# Mutations in a minibinder directed at a TACK group agmatinase

Target, agmatinase from the TACK group: MKAIEFHLSRSSMLFGGFEANLKEAEFVVFGVPFDATSSYRPGSRFAPSTIRNAALNIETFSLRTKLDASELKIHDAGDLTNTTSVSSTIRGITEVVREILSLGKVPVVLGGEHTLTFGAVEAIEGNRGVIIFDAHLDLRDQYPIGIKWSHATVTRRIVESIGSRNVVCVGTRAFCKEEYEYANENKLIYITSHEVVEEGARKTGSKLNRIIDELGLEKIWLSIDLDVLDPSAAPGVANPEPEGLTVKQLLDIISEVVSIKVVGFDIVEAAPGYDRGITAIQAAKIALETCCLIHKARLSTS

Starting minibinder, 67 residues: SAEFNRPSSFEKKILKSAVEGPDSTPEAKELARRMLAATPEEVAAIRENEPGYERIMDEIWELALNQ

The predicted pose of the binder on its target:
Amino acid sequence: MKAIEFHLSRSSMLFGGFEANLKEAEFVVFGVPFDATSSYRPGSRFAPSTIRNAALNIETFSLRTKLDASELKIHDAGDLTNTTSVSSTIRGITEVVREILSLGKVPVVLGGEHTLTFGAVEAIEGNRGVIIFDAHLDLRDQYPIGIKWSHATVTRRIVESIGSRNVVCVGTRAFCKEEYEYANENKLIYITSHEVVEEGARKTGSKLNRIIDELGLEKIWLSIDLDVLDPSAAPGVANPEPEGLTVKQLLDIISEVVSIKVVGFDIVEAAPGYDRGITAIQAAKIALETCCLIHKARLSTS
Amino acid sequence: SAEFNRPSSFEKKILKSAVEGPDSTPEAKELARRMLAATPEEVAAIRENEPGYERIMDEIWELALNQ
């Protein structure tokens, strides 16, 4: 039984209206409507459907790449059906992402809360790394107390699984003293939003590429938590933090770091019920641009 | 290709946890042992034909992640 067929249920609304079938697809989109571990502002379970709708209502031509996303082969495989627990969600994501990767295709995951990224990372075999765009470190051991698996612990669990040398955080500006101490003790690389603003997106991208090379990373997952964006650009998130990135800064950094090494990405933590849909529009645009950037990188290596 | 069916390094950790775990049911231990010993083709057959495969795998993952 194929993992896509077993774990996913097709949606009547296709992301961007793109109609490529699985066989011909370069990109495979699926949703993870999961927010069971969020405690402050739940609602990210609604993000996959809202992002799909937003993608129908924005232009698909990418000025940054001069590609049109409508010319890409994008398949919408639907949503994860068993989101009743963290364990069932992580299993489903890991098996689906692994199948997409085994077909030589690029998974595009529409979350959901950030917890899902652990499952995506675990699907990648070999010398792997993750770049996490997030206002938060998410390095707590437990949050709330007694809970090891939540949006606030996901980076900690990833570091424990693949090692801190394979994790880079970008846009960081919010963490507690315990998280700061853990990051420093384990030599976790994080680039603050203050550094991004002060040095610029191009220098940040160059720094990330040097880090990728020095760490020897060969297969990279991009995790894009929308709370990395300033609340003025993305107010519809559960945990907004002032002094964030613009969408331009984020996309300029992504443009610098996307290469053939990027195997897939997720977009997480949109909470559409919190605003009038502007954050879902940002998410849809970021997804389309990132697909165009990945496609462009894959063309230059053929 | 059956190569898709080969358990990943993380999936092998999950299965080993089930074999060794004191709270695993006999059903979970037996399935985990078979999966760890299987060729990719045998794994594919187990996934397709084992009664209750998905339920038992959910149990295995739940126990492993909550340890």

The site centered on the target helix running from Val86 to Ser102, with Phe6 and His7 on one flank and Phe118, Glu122, Glu125 and Trp149 on the other. All structures and outcomes described here were computed, and none was measured experimentally.

In the starting design, the binder's fourth helix lay against target Ser87, Ile90, Arg91 and Thr94. Its N-terminal loop and first helix reached target Arg98, Ser102, Phe118 and Glu122. Each mutant was made from, and compared with, the baseline, meaning the best design up to that point.

## Glutamate 54 to tyrosine

Binder Glu54, in the fourth helix, rested against target Phe6 and formed a salt bridge with Arg91, but lay near the like charge of Glu95. With tyrosine in its place, predicted binding was weaker. The ring contacted target Phe6 and His7 without bonding to Arg91. The added packing probably did not make up for that loss, and the starting design remained the baseline.

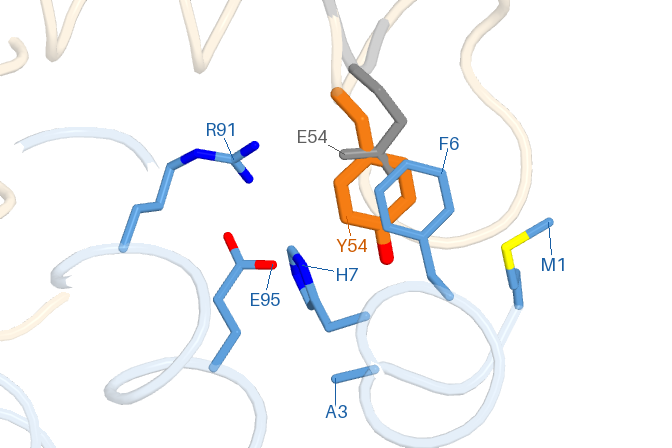
Glutamate 54 to tyrosine near target Phe6, His7, Arg91 and Glu95, with the old side chain in gray, the new one in orange and target residues in blue. The close-ups each come from a single predicted structure, whose polar contacts are dashed; the description keeps to bonds found in a majority of the models.

## Serine 8 to glutamate and phenylalanine 10 to threonine

Binder Ser8, in the N-terminal loop, only grazed target Arg98, Glu122 and Glu125, while Phe10, in the first helix, packed against target Phe118 and Glu122. The pair of mutations was computed to be unfavorable.

The binder shifted, leaving Glu8 in marginal contact with target Ser161. Thr10 still touched target Phe118 and formed hydrogen bonds with Ser161 and, through the backbone, Glu122. These polar contacts may have been a poor substitute for an aromatic ring, although neither mutation was tested alone.

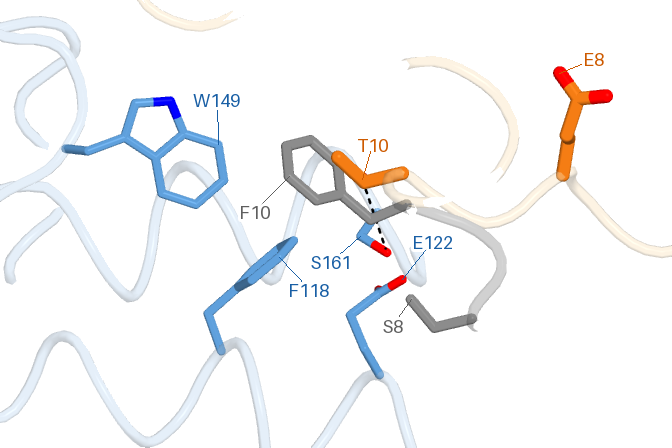
Serine 8 to glutamate and phenylalanine 10 to threonine near target Phe118, Glu122, Trp149 and Ser161, with the old binder superimposed on the new pose.

## Phenylalanine 10 to leucine

This mutant exchanged the binder's ring against target Phe118 and Glu122 for a smaller, still hydrophobic side chain. The predicted effect was negative. Leu10 kept the contact with Glu122 but lost Phe118, suggesting that the reach and flat face of phenylalanine mattered beyond hydrophobicity alone.

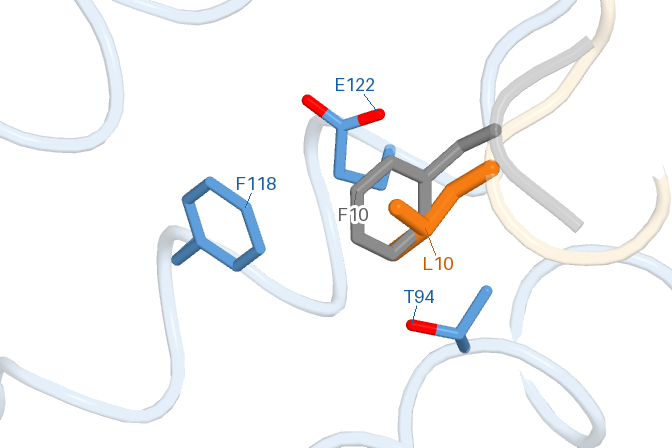
Phenylalanine 10 to leucine beside target Thr94, Phe118 and Glu122.

## Glutamate 20 to lysine

Binder Glu20, in the first helix, had no persistent contact with the target. Reversing its charge left predicted binding about the same, and the mutation was not kept. Lys20 also stayed clear of the target, which presumably explained the indifference.

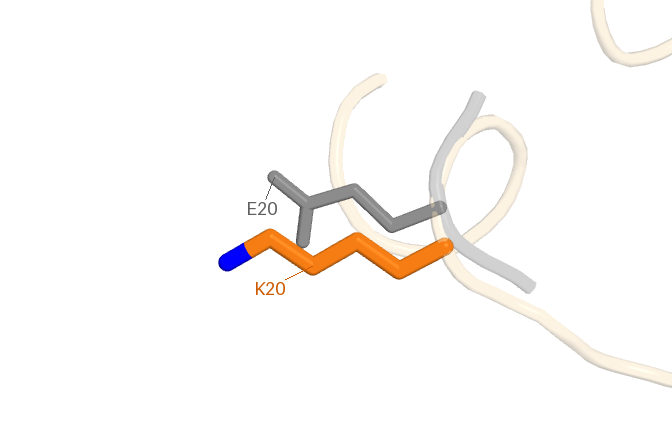
Glutamate 20 to lysine, with no target residue near enough to show.

## Aspartate 23 to glutamate

Binder Asp23 sat in a loop that did not engage the target. Lengthening it to glutamate was computed to be neutral, so the baseline stood. Glu23 retained the charge and likewise found no steady partner.

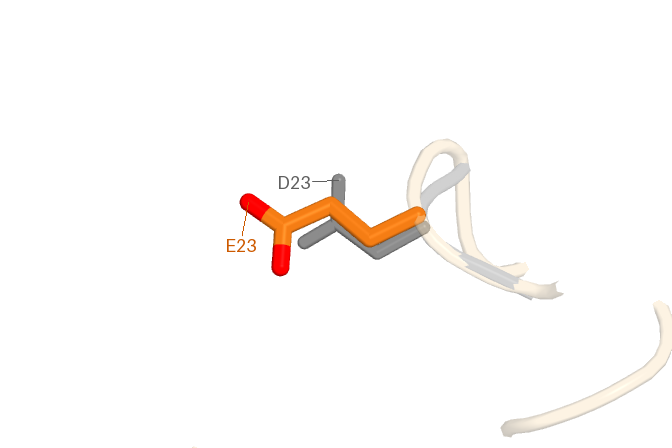
Aspartate 23 to glutamate, with no target residue in range.

## Leucine 65 to tyrosine

Near the end of the fourth helix, binder Leu65 lay against target Ser87, Ile90 and Trp149 and made a backbone hydrogen bond to Trp149. Tyrosine here was expected to hurt binding. The binder moved, and Tyr65 retained only the packing against Trp149. Its hydroxyl may have been hard to accommodate in this largely nonpolar patch.

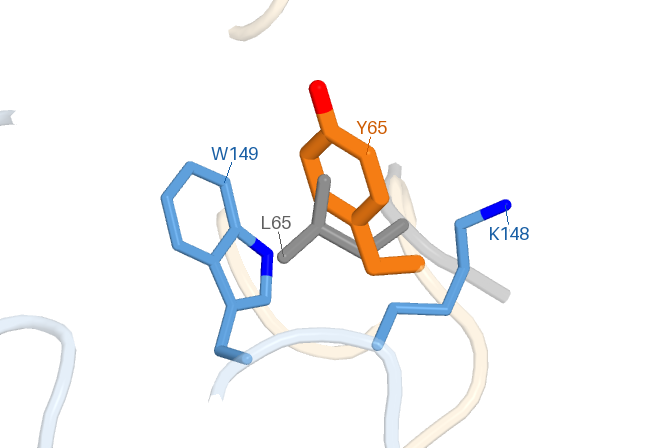
Leucine 65 to tyrosine near target Lys148 and Trp149, with the old binder superimposed on the new pose.

## Phenylalanine 10 to leucine and methionine 57 to arginine

Binder Phe10 contacted target Phe118 and Glu122, and Met57, in the fourth helix, lay along target Arg91. Together the mutations were predicted to destabilize the complex severely, and the binder could not be placed reliably. Leu10 alone had cost less, which pointed to an additional penalty from Arg57, plausibly repulsion from Arg91.

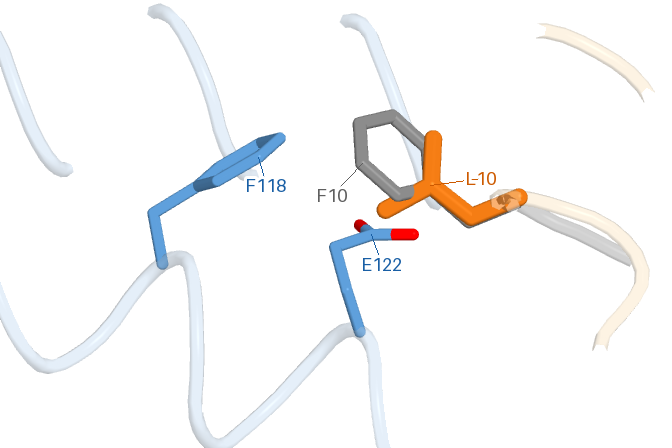
Phenylalanine 10 to leucine near target Phe118 and Glu122, with the mutant superimposed on the earlier pose.

## Aspartate 58 to glutamine

Binder Asp58, also in the fourth helix, formed a salt bridge with target Arg91. Glutamine made no appreciable difference to predicted binding and was not carried forward. Gln58 hydrogen-bonded to target Ser87 and touched Ser88, contacts that may have offset the lost charge pair.

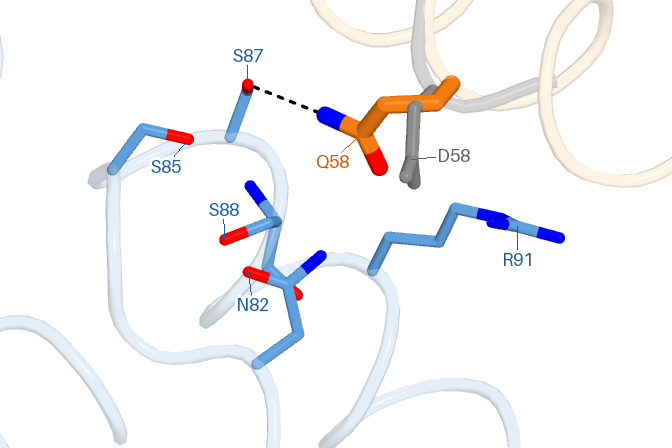
Aspartate 58 to glutamine among target Asn82, Ser85, Ser87, Ser88 and Arg91.

## Proline 7 to aspartate and phenylalanine 10 to tyrosine

Binder Pro7 brushed target Arg98 from the N-terminal loop, just ahead of Phe10 and its contacts with target Phe118 and Glu122. Predicted binding was weaker for the double mutant.

Tyr10 kept both contacts and added a backbone hydrogen bond to Glu122, while Asp7 scarcely reached target Glu125. The binder shifted, however, and its loop lost contacts with target Ser102 and Arg98. Removing the rigid proline or adding the hydroxyl could have been responsible.

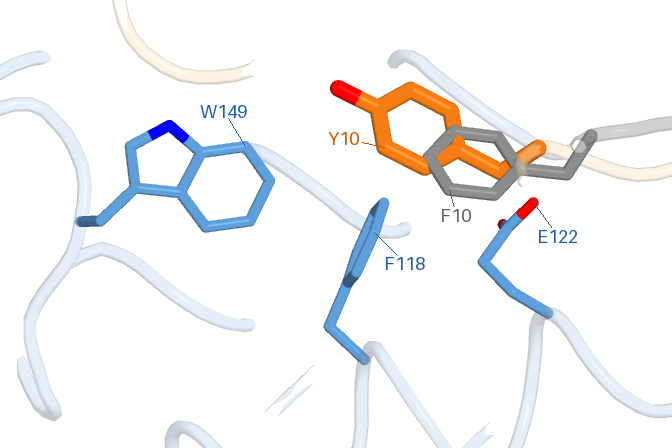
Phenylalanine 10 to tyrosine beside target Phe118, Glu122 and Trp149.

## Tryptophan 61 to phenylalanine and leucine 65 to tyrosine

Binder Trp61 spanned target Ile90, Arg91 and Thr94, and Leu65, one helical turn later, covered target Ser87, Ile90 and Trp149. The predicted effect of mutating both was strongly negative.

Phe61 contacted Ser87, Ile90 and Trp149, giving up Arg91 and Thr94, and Tyr65 again touched only Trp149. The penalty exceeded that of Tyr65 alone, suggesting that the smaller ring could not replace the indole along the target helix.

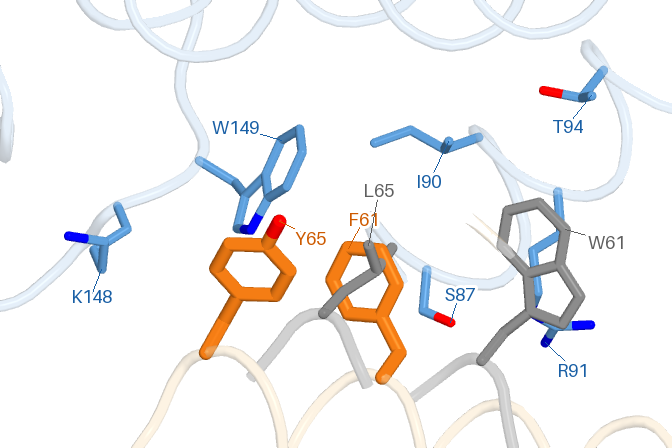
Tryptophan 61 to phenylalanine and leucine 65 to tyrosine near target Ser87, Ile90, Arg91, Thr94 and Trp149.

## Glutamate 54 to isoleucine and tryptophan 61 to aspartate

Binder Glu54 engaged target Phe6 and Arg91, while Trp61 covered target Ile90, Arg91 and Thr94. This combination was computed to be highly unfavorable. No dependable binding arrangement emerged, so contacts could not explain the result. A small, charged aspartate would probably cover Ile90 poorly, but Ile54 may also have contributed.

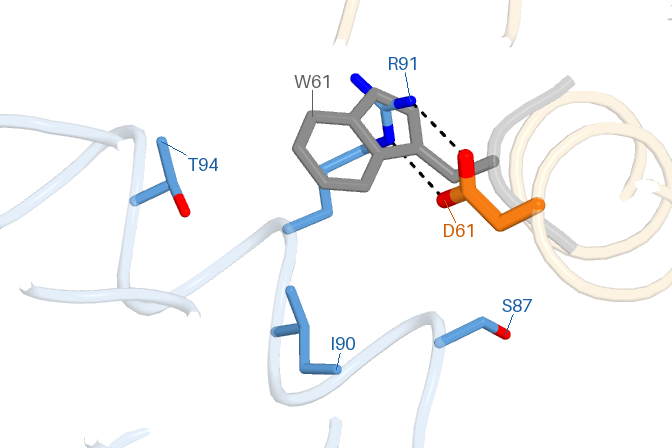
Tryptophan 61 to aspartate with target Ser87, Ile90, Arg91 and Thr94.

## Arginine 47 to glutamate and tryptophan 61 to glutamine

Binder Arg47, in the third helix, sat near the like charge of target Arg98. It was mutated along with Trp61, the partner of target Ile90, Arg91 and Thr94. Predicted binding was far weaker, and the binder's position became uncertain.

Any benefit from reversing the charge was not apparent. Every mutant lacking Trp61 had a large predicted penalty, consistent with an anchoring role, although each also carried a second mutation.

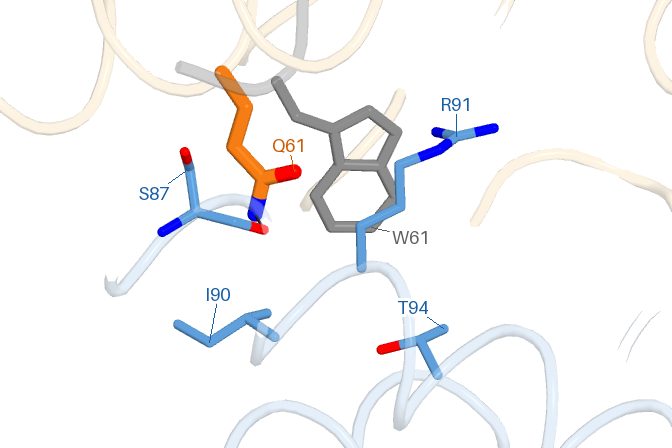
Tryptophan 61 to glutamine with target Ser87, Ile90, Arg91 and Thr94.

## Glutamate 54 to serine

Binder Glu54 touched target Phe6 and paired with Arg91 while lying close to acidic Glu95. Serine was predicted to stabilize the complex, and this mutant became the baseline.

Ser54 kept the Phe6 contact and replaced the salt bridge with hydrogen bonds to Arg91, including one through the backbone. Tyrosine had also removed the negative charge, so serine's advantage probably lay in relieving repulsion while still engaging Arg91.

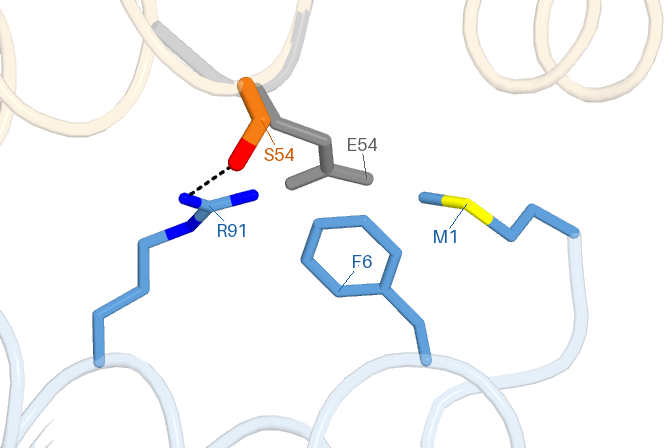
Glutamate 54 to serine beside target Met1, Phe6 and Arg91.

## Serine 54 to asparagine and leucine 65 to phenylalanine

In the new baseline, binder Ser54 contacted target Phe6 and Arg91, and Leu65 contacted target Ser87, Ile90 and Trp149. The two mutations together were expected to help binding, and both were carried forward.

Asn54 reproduced the contacts of serine. Phe65 lost the backbone hydrogen bond to Trp149 but kept the packing partners of leucine and added target Val86. Elsewhere, binder Phe4 gained contacts with target Leu101 and Glu125 and binder Ser8 bonded to target Glu122, while some nearby contacts with Arg98 and Glu125 disappeared. Fuller coverage of the nonpolar patch by a ring without a hydroxyl was a plausible reason, but the gain could not be assigned to either mutation alone.

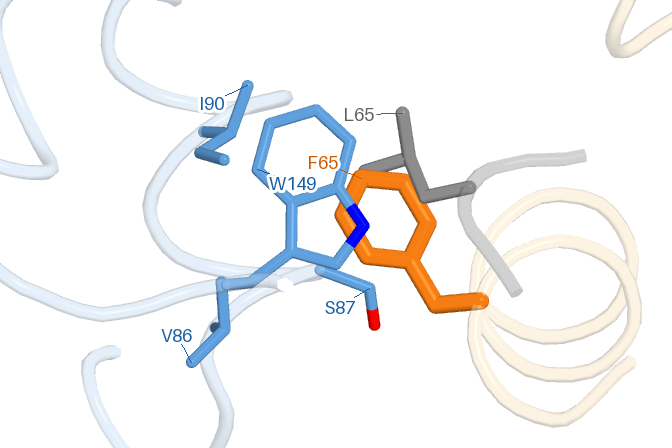
Leucine 65 to phenylalanine among target Val86, Ser87, Ile90 and Trp149.

## Asparagine 54 to phenylalanine and phenylalanine 65 to leucine

Binder Asn54 touched target Phe6 and hydrogen-bonded to Arg91, and Phe65 covered target Val86, Ser87, Ile90 and Trp149. Replacing both was expected to hurt binding greatly, and the baseline was retained.

Phe54 lay against target Phe6, His7 and Glu95 with no bond to Arg91, and Leu65 reached only Ser87 and Trp149. As with tyrosine, a ring at position 54 appeared to be a poor trade for the Arg91 interaction, probably compounded here by reduced packing at 65.

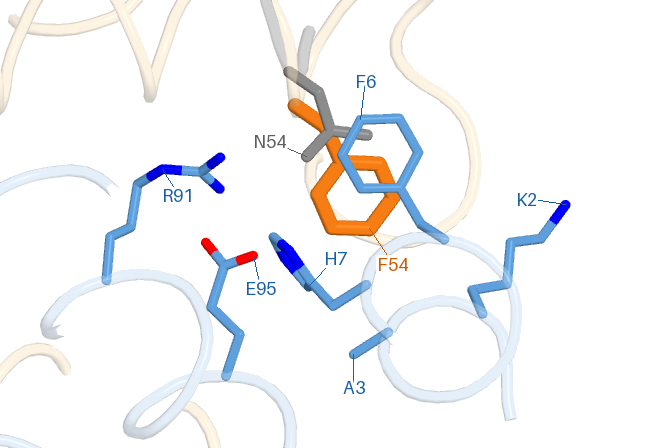
Asparagine 54 to phenylalanine near target Phe6, His7, Arg91 and Glu95.

## Phenylalanine 4 to threonine and phenylalanine 10 to leucine

Binder Phe4, in the N-terminal loop, rested on target Leu101, Ser102 and Glu125 and made a backbone hydrogen bond to Arg98. Binder Phe10 now contacted target Phe118, Glu122 and Trp149. The double mutation was computed to be unfavorable and was not kept.

Thr4 touched only Ser102, Leu10 lost Trp149, and the salt bridge between binder Glu11 and target Arg98 disappeared. The smaller side chains probably buried less surface. Because Leu10 had already weakened predicted binding by itself, the cost of Thr4 remained uncertain.

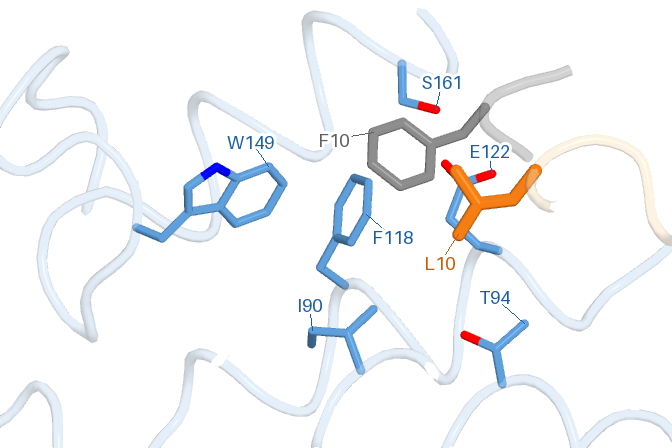
Phenylalanine 10 to leucine near target Ile90, Thr94, Phe118, Glu122 and Trp149.

## The final design

The best design carried glutamate 54 to asparagine and leucine 65 to phenylalanine. Its predicted binding was far stronger than that of the starting design, and its interface was modelled with confidence.

Final sequence: SAEFNRPSSFEKKILKSAVEGPDSTPEAKELARRMLAATPEEVAAIRENEPGYNRIMDEIWELAFNQ

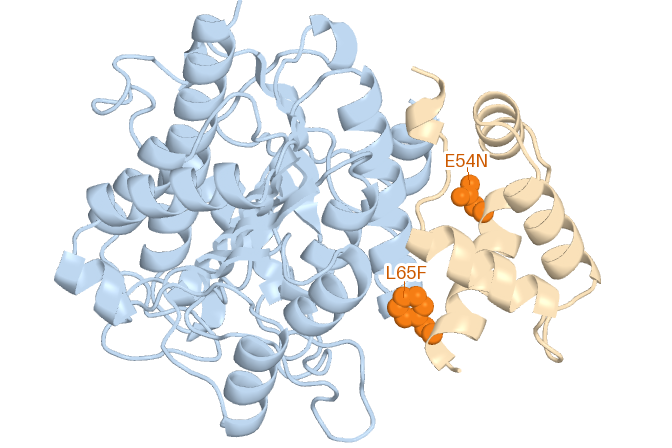
The final complex, with the target in pale blue, the binder in pale orange and side chains that differ from the start as orange spheres.

## What the predictions favored for this target

The predictions favored a binder helix with large hydrophobic side chains: Trp61 over target Ile90 and Arg91, Met57 along Arg91, and Phe65 against Val86, Ser87, Ile90 and Trp149. At binder position 54, they favored a small, neutral, polar residue, serine or asparagine, that could hydrogen-bond to target Arg91 without placing negative charge beside Glu95.

At the other side of the interface, the preferred design set Phe10 against target Phe118, Glu122 and Trp149, with Phe4 near target Leu101 on less direct evidence. Salt bridges joined binder Glu11 to target Arg98 and binder Asp58 to target Arg91, although glutamine served about as well at 58.

The predictions argued against aromatic residues at binder position 54, leucine at 10 and tyrosine at 65. Double mutants also cautioned against replacing Trp61 with smaller or polar residues and against arginine at 57. The mutations at positions 20 and 23, outside the interface, offered no predicted gain.